# Substitutions in a nanobody against a UPF0235 protein

The target, UPF0235 protein H0T92_17755 from Pyrinomonadaceae (possibly one domain of it): MIACEERDGAIYFAVRVVPRAAQSVVIGEHDSVLRVKLAAPPVEGAANKELIRLLADVFGVPSRAVEITGGHTSKLKRVRVRGASRAALQNLAAVG

The starting nanobody: QVQLQESGGGLVQAGGSLRLSCAASGRTFSAYNMGWFRQAPGKEREFVATIKWNGSSTYYTDSVKGRFTISRDNAKNTVYLQMNSLKPDDTAVYYCAALRLGIRDYTTPENYDYWGQGTQVTVSS

This is the structural model for those sequences.
């Protein structure tokens, strides 16, 4: 299961990102953390922007509903997604 | 790993209807976007319809809009294609396929990781 907190209509969780991928894709769960590949160079602004786009697309929410709340310069990022649920997040753990 | 098996194909007269089913085995079905493709004799496999993993959005190739409806039942690990107002040009082998989340181009067959074996649909005039 992915470690998370759900409050006030949003879900809070950590994401480990792998930059420089050919395509952005959800990998699944490892050590209670969601893993994703990002089609972005490993520079802060590019990877963060692509992570927001990927999560917004996956959860079916506007980009403004996705916020990186910590780890902006780290491959282990903390995020908040408004309009997403614990159940929706845990379905991603079964990918891969 | 996902294994996919289509059913519901057959012979139908033009103007008729068929409902295709695609049963998935494996516990990860609900974490995939699903698509239907078709391949007529002598043609390349072409995109028909797709549905997001959570059912939130559907997309169709232009030639089937208004006639075909894709749906999914994640509790039954099944995706469906309701085909109405069938035309002879709809004659093809129909395949279901699974796409990993995050991939944006849902119309390219090479992006899909898992495929069924196909079910024949034949529409007579």
């Amino acid at each position: 299961m992915i470690a998370c907190e759900e409050r006030d209509g949003a879900i809070y969780f950590a994401v480990r990102v792998v930059p420089r991928a050919a395509q952005s894709v959800v990998i699944g769960e490892h050590d209670s953390v969601l893993r994703v590949k990002l089609a972005a160079p490993p520079v802060e602004g590019a990877a963060n922007k692509e992570l927001i786009r990927l999560l917004a697309d996956v959860f079916g929410v506007p980009s403004r509903a996705v916020e990186i709340t910590g780890g902006h310069t780290s491959k282990l990022k903390r995020v908040r997604v408004r309009g997403a649920s614990r159940a929706a997040l845990q379905n991603l753990a079964a990918v891969g | 790993q996902v294994q996919l098996q289509e059913s519901g194909g057959g012979l139908v007269q033009a103007g008729g209807s068929l409902r295709l089913s695609c049963a998935a085995s494996g516990r990860t079905f609900s974490a995939y976007n699903m698509g239907w493709f078709r391949q007529a004799p002598g043609k390349e496999r072409e995109f028909v319809a797709t549905i997001k993993w959570n059912g939130s959005s559907t997309y169709y190739t232009d030639s089937v809009k208004g006639r075909f409806t894709i749906s999914r039942d994640n509790a039954k690990n099944t995706v469906y294609l309701q085909m109405n107002s069938l035309k002879p040009d709809d004659t093809a082998v129909y395949y279901c396929a699974a796409l990993r989340l995050g991939i944006r181009d849902y119309t390219t067959p090479e992006n899909y990781d898992y495929w069924g074996q196909g079910t024949q649909v034949t529409v007579s005039s």

The site on the target comprised a loop and strand from Q23 to V26, a helical stretch from E50 to F59 followed by G60, and the largely helical end of the chain around N91, L92 and V95. Numbering is sequential along each chain and follows no antibody scheme. All structures and binding outcomes here were computed, and none was measured.

Each candidate was made from the incumbent, the best design up to that point, and compared with it. Substitutions always refer to the binder.

## T28V + N54F

T28 in CDR1 rested against the target's A94, and N54 in CDR2 grazed its F59. For binding to the target, the pair was predicted to be very harmful. No reliable pose emerged, so the cost of replacing these two polar residues with hydrophobic ones could not be traced to either.

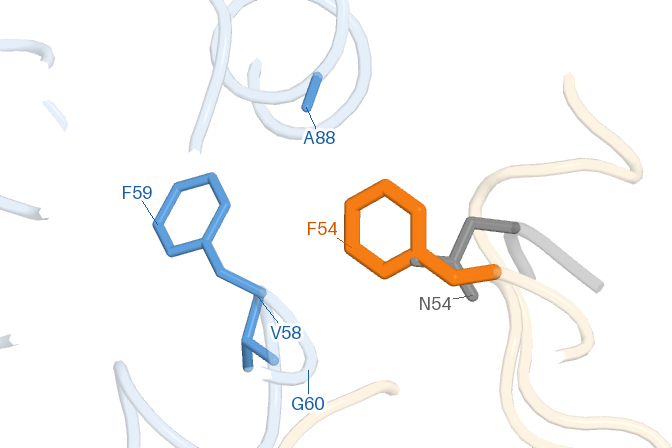
N54F near the target's V58, F59, G60 and A88, with the old side chain gray, the new one orange and target residues blue. Throughout, dashed lines are the polar contacts of just the one model drawn; the discussion ignores those that don't recur across predictions.

## K52T + I103S

K52 in CDR2 made a salt bridge with the target's D57 and a hydrogen bond to its backbone, while I103 in CDR3 leaned on the target's Q23. With these substitutions, the binder plausibly bound far worse in the model, and its placement was uncertain. Threonine lacks lysine's charge and reach, and serine offers little packing surface, so either could have mattered.

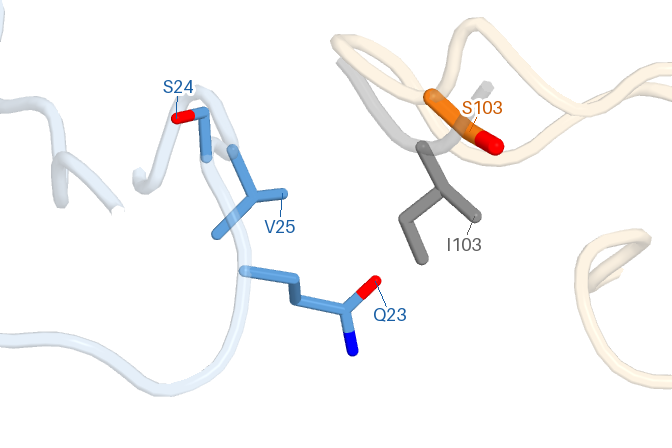
I103S beside the target's Q23, S24 and V25.

## G102D + R104F

In CDR3, G102 lightly touched the target's S24, V25, R53, L54 and V58, and R104 lay against its R53 despite their like charges. This variant's predicted binding was judged far worse than the incumbent's. It had no dependable pose, though glycine's many close neighbours suggested little room for aspartate.

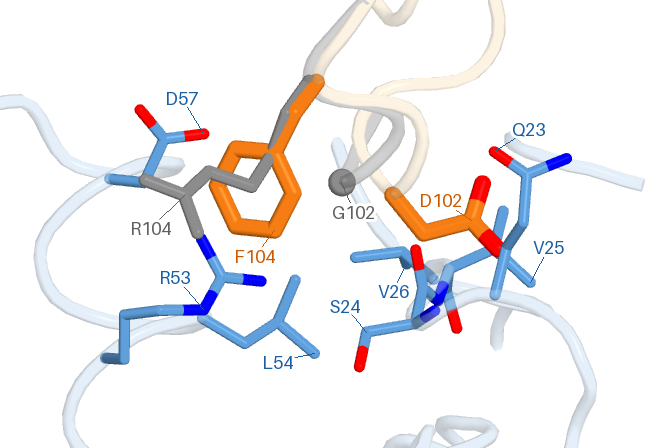
G102D + R104F laid onto the earlier pose, near the target's Q23 to V26, R53, L54 and D57.

## L101P

L101 in CDR3 shared a backbone hydrogen bond with the target's V26 and packed against its V26 and V58. In this model, L101P appeared to leave the binder better at binding, and it became the incumbent.

Proline kept those contacts and added the target's L92 and V95. The binder's Y32 also met V95, and its R100 bonded to the backbone of the target's I27. The compact ring may have seated the loop more snugly on this hydrophobic patch.

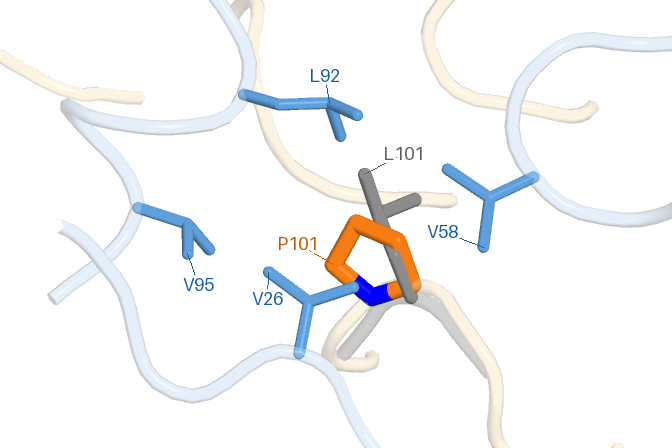
L101P among the target's V26, V58, L92 and V95.

## A31I + P101V + D113A

A31 in CDR1 touched the target's V95, P101 sat on the hydrophobic patch, and D113 in CDR3 had no lasting contact. Together, the substitutions were predicted to be very harmful to binding.

I31 still touched V95, but V101 kept only the backbone bond and its packing on V58. The binder's S30 lost its hydrogen bonds to the target's N91, and Y32 left V95. Removing D113 might also have altered the loop's shape.

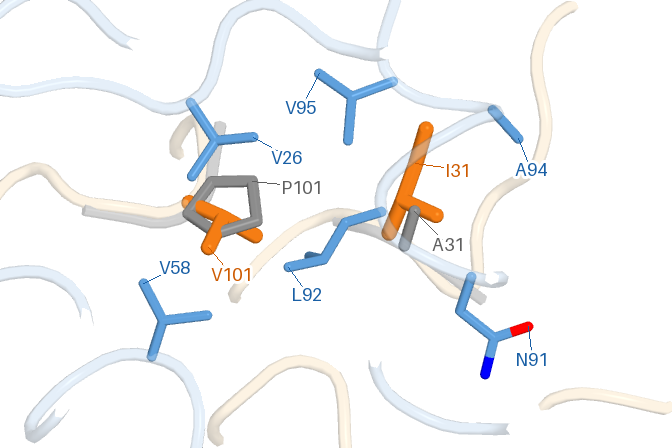
P101V and A31I with the target's V26, V58, N91, L92, A94 and V95.

## K52N + W53Y

K52 held the target's D57, while W53 bonded to the backbone of the target's V58 and packed against V58, A88, N91 and L92. With this pair in place, the modelled binder plausibly bound far worse.

N52 made no stable contact, and Y53 only skimmed the target's D57 to G60. A salt bridge between the binder's R104 and the target's E50 also vanished. CDR2 had probably lost both its charged anchor and its broad packing surface.

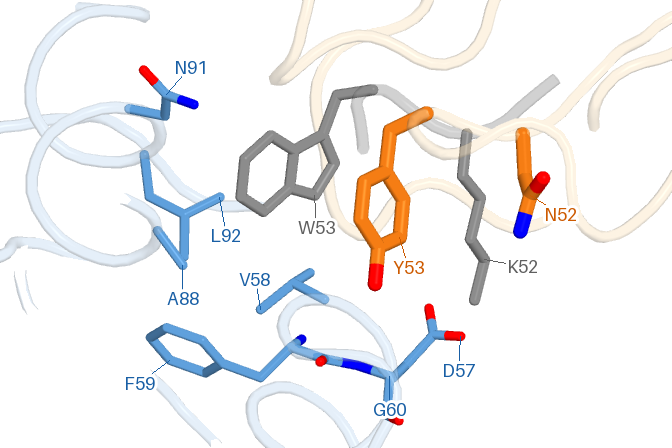
W53Y and K52N facing the target's D57 to G60, A88, N91 and L92.

## K52R

Here only K52, the partner of the target's D57, changed. Set against the incumbent, the variant's predicted binding was judged worse. Arginine kept both the salt bridge and the backbone hydrogen bond, so the contacts did not explain the decline.

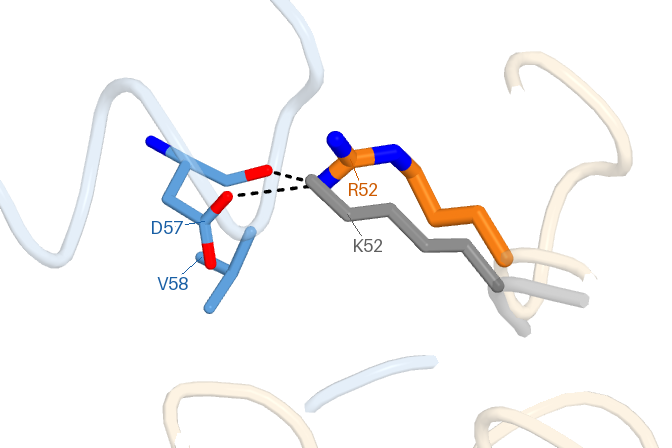
K52R beside the target's D57 and V58.

## A31I + Y32R + K52R

A31 and Y32 both lay against the target's V95, and K52 held its D57. In this model, the combination appeared to improve binding, and all three substitutions were carried forward.

I31 packed against the target's N91 and L92, R32 merely brushed V95, and R52 kept the bonds to D57. The binder's R27 gained the target's A94 and W53 gained F59 and G60, while S30 and W53 lost their hydrogen bonds. Since K52R alone had fared worse, the gain probably depended on the CDR1 changes and this shift in packing.

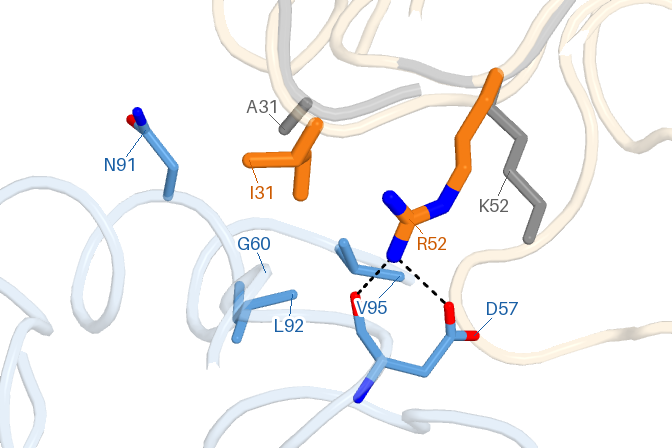
A31I and K52R near the target's D57, G60, N91, L92 and V95, with the old binder laid onto the new pose.

## S30P + P101V

S30 now only grazed the target's N91, while P101 bonded to its V26 and packed against V26 and V95. For binding to the target, the pair was predicted to be beneficial, and this candidate became the incumbent.

P30 made no lasting contact, and V101 reproduced proline's. The binder's Q1 gained packing on the target's V95, and W53 on V58. Proline may have stiffened CDR1, but neither substitution was tested alone. Both V101 and I31 had appeared in an earlier losing candidate, which pointed to D113A or the different background as the problem there.

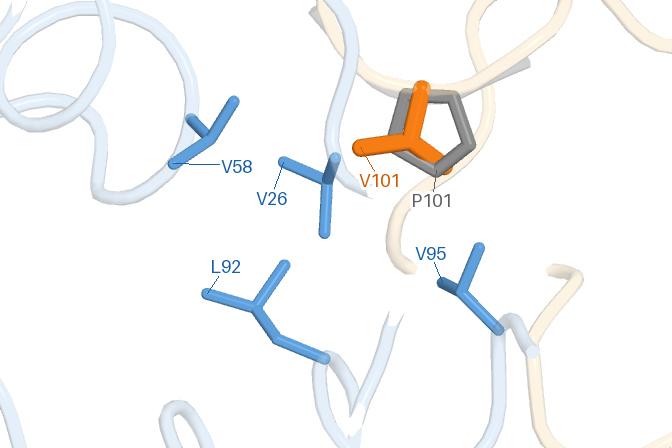
P101V among the target's V26, V58, L92 and V95.

## V101T + I103M + N111S

In CDR3, V101 packed against the target's V26 and V95, I103 against its Q23 and V25, and N111 hydrogen-bonded to Q23. With these substitutions, the binder plausibly bound far worse in the model, and no clear pose was found. Threonine would bring a hydroxyl to a hydrophobic patch, and serine might fall short of Q23.

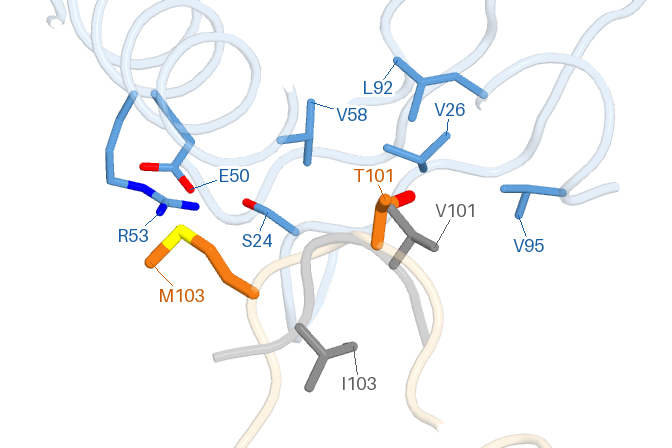
I103M and V101T laid onto the earlier pose, near the target's S24, V26, E50, R53, V58, L92 and V95.

## D105S + N111D

D105 in CDR3 brushed the target's Q23, to which N111 was bonded. The variant's predicted binding was judged far worse, with no trustworthy pose. Aspartate cannot donate a side-chain hydrogen bond as asparagine can, though D105 might equally have been supporting the loop.

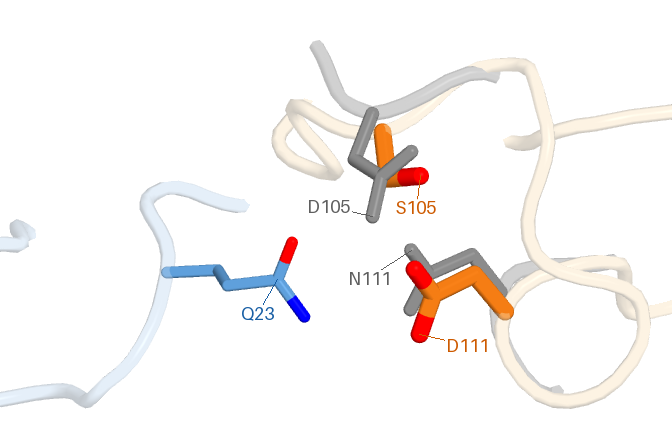
N111D and D105S laid onto the earlier pose beside the target's Q23.

## W53L + I103L + N111L

W53 covered the target's V58, F59 and G60, while I103 and N111 met its Q23. In this model, the three leucines appeared to leave the binder far worse at binding, without a settled pose. Leucine could supply neither tryptophan's broad face nor asparagine's hydrogen bond, which may have weakened both sides of the interface.

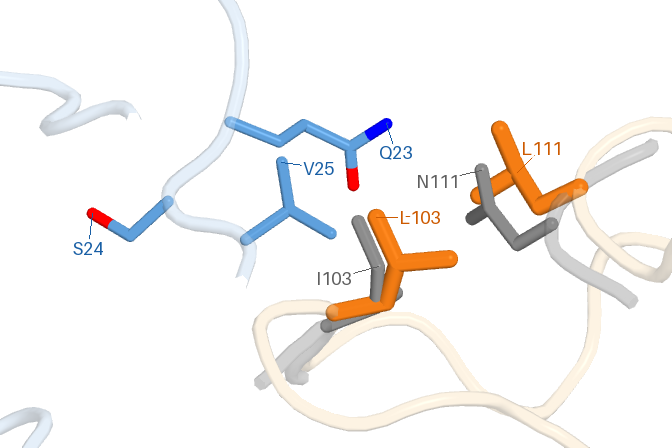
I103L and N111L laid onto the earlier pose near the target's Q23, S24 and V25.

## R52Y + G102R

R52 paired with the target's D57, and G102 lay close to its V25, R53 and their neighbours. For binding, the pair was predicted to be very harmful, and the pose was unresolved. Tyrosine removed the charge facing D57, while arginine probably crowded the glycine's space beside a target arginine.

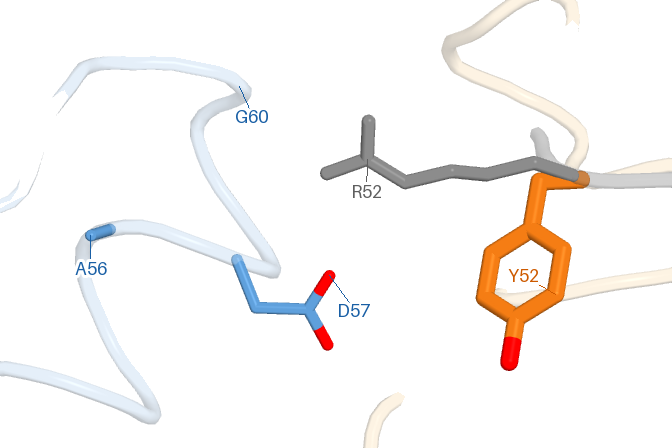
R52Y laid onto the earlier pose near the target's A56, D57 and G60.

## T28V + R52F + D105E

T28 packed against the target's A94 and V95, R52 held its D57, and D105 brushed its Q23. With these changes, the modelled binder plausibly bound far worse.

V28 kept only A94, E105 still grazed Q23, and F52 found no steady partner. The binder's Q1 and W53 lost some packing, though V101 gained the target's V58. The missing salt bridge was the likeliest cause.

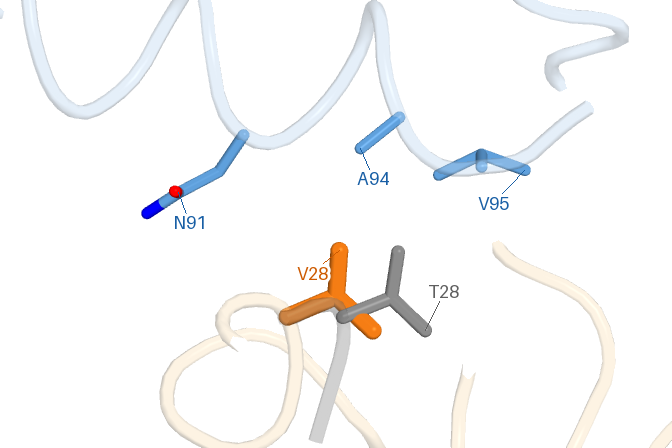
T28V near the target's N91, A94 and V95.

## R32V + I103Y + R104D

R32 skimmed the target's V95, I103 rested on its Q23 and V25, and R104 lay against its R53. This variant's predicted binding was judged far worse, and it could not be placed reliably. Aspartate might have been expected to suit the target's R53, but any benefit was absent or masked by the other changes.

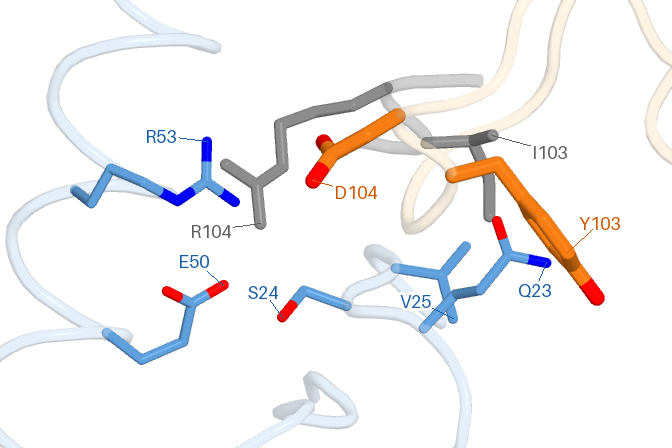
I103Y and R104D laid onto the earlier pose near the target's Q23 to V25, E50 and R53.

## I31R + R52Y

I31 packed against the target's N91 and L92, and R52 held its D57. In this model, the pair appeared to leave the binder far worse at binding.

R31 bonded to the backbone of the target's F59 and packed against A88 and L92, but Y52 made no stable contact. The new bond apparently could not make up for releasing D57.

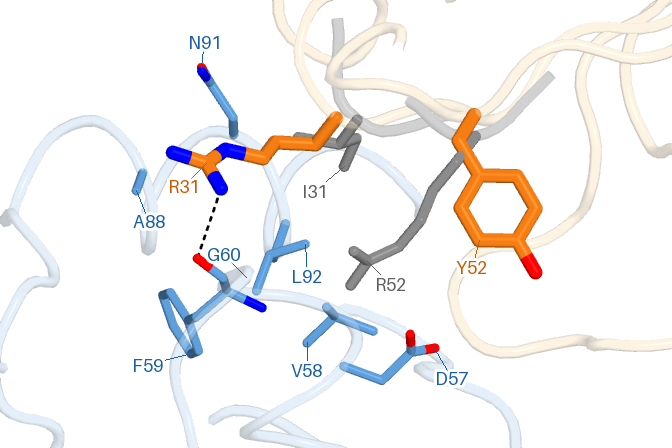
I31R and R52Y near the target's D57 to G60, A88, N91 and L92.

## W53R

W53 lay across the target's V58, F59 and G60. Its replacement alone was predicted to be very harmful to binding.

The new arginine hardly touched those residues, R52 lost its bond to the backbone of the target's D57, and Q1 stopped packing on V95. The flat indole probably both covered this surface and helped position its neighbour.

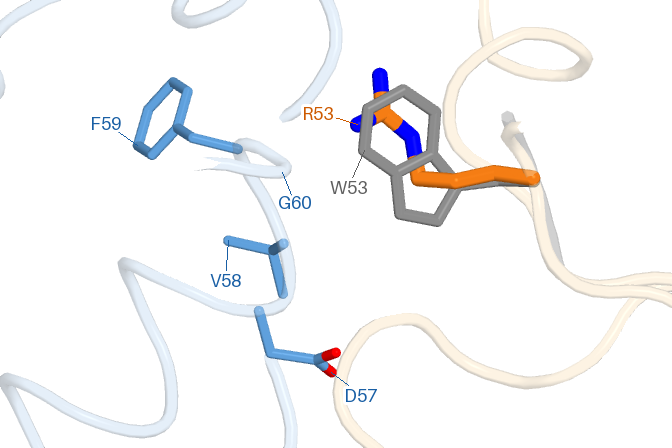
W53R facing the target's D57, V58, F59 and G60.

## I31L + V101I + I103L

I31 packed against the target's N91 and L92, V101 against its V26 and V95, and I103 against its Q23 and V25. With these conservative substitutions, the binder plausibly bound worse in the model.

Both leucines kept the old contacts, and I101 added the target's V58 and L92. The binder's R27 bonded to the backbone of the target's Q90, while Q1 lost its packing on V95. The contacts gave no clear reason for the decline.

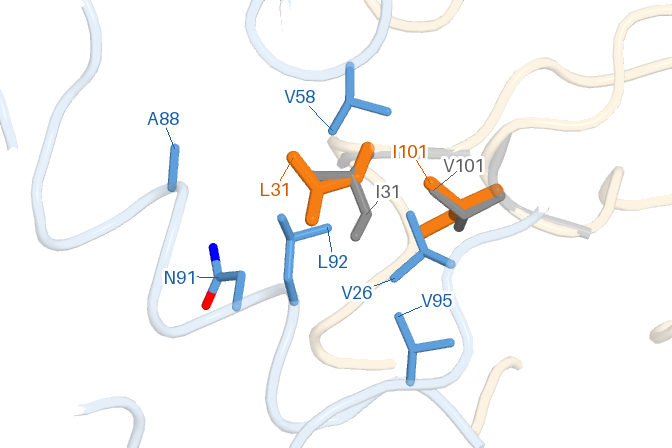
V101I and I31L among the target's V26, V58, A88, N91, L92 and V95.

## R52K + W53Y + D105E

R52 held the target's D57, W53 covered its V58 to G60, and D105 grazed its Q23. Against the incumbent, this variant's predicted binding was judged far worse.

K52 kept the salt bridge but not the backbone bond, and E105 remained peripheral. Y53 hydrogen-bonded to the backbone of the target's V58 and G60 instead of packing there, probably a poor exchange for tryptophan's surface.

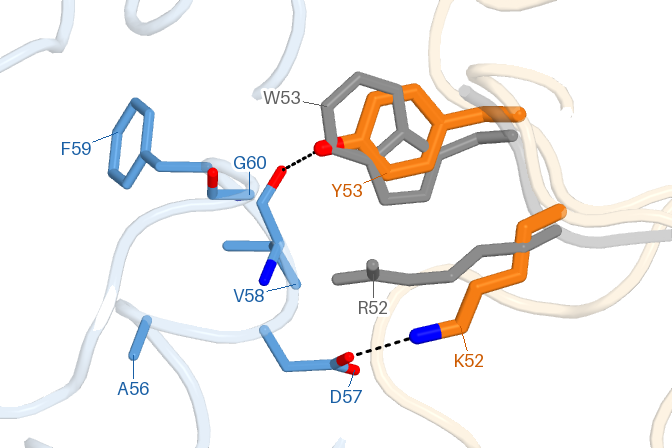
W53Y and R52K facing the target's A56 to G60.

## What the target wants from a binder

The best design carried S30P + A31I + Y32R + K52R + L101V. It was predicted to bind far better than the starting nanobody, and its modelled interface was confident.

Its sequence: QVQLQESGGGLVQAGGSLRLSCAASGRTFPIRNMGWFRQAPGKEREFVATIRWNGSSTYYTDSVKGRFTISRDNAKNTVYLQMNSLKPDDTAVYYCAALRVGIRDYTTPENYDYWGQGTQVTVSS

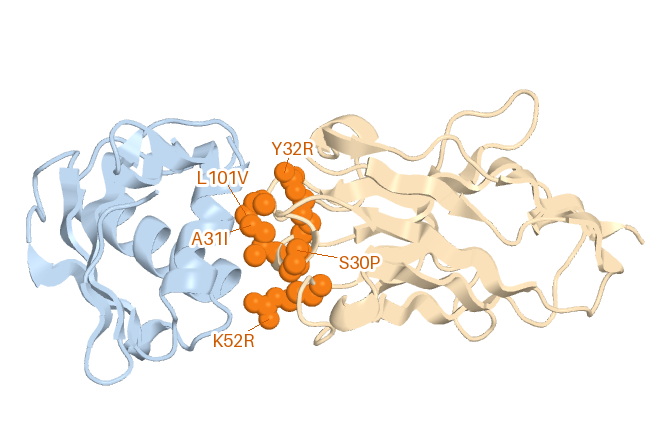
The final complex, with the target pale blue, the binder pale orange and side chains differing from the start as orange spheres.

In CDR2, the predictions favored a long, positive side chain at 52 to meet the target's D57, and tryptophan at 53 to cover its V58 to G60. Every candidate that gave up either feature fared far worse, although only the tryptophan's loss was tested alone. The choice between lysine and arginine seemed to depend on the surrounding residues.

In CDR3, they favored a compact hydrophobic residue at 101, valine or proline, with its backbone bonded to the target's V26. They also supported keeping G102 small, I103 against the target's Q23 and V25, R104 against its R53, and N111 bonded to Q23, though these positions were only ever changed in groups.

At the target's chain end, the favored design packed I31 against N91 and L92, with Q1, R27 and T28 meeting A94 and V95. P30 and R32 made little direct contact, and their individual worth remained unknown.

Overall, the predictions argued against removing the charge at 52, trading the tryptophan's packing for polar contacts, crowding position 102, or assuming that a conservative substitution or an extra contact must help.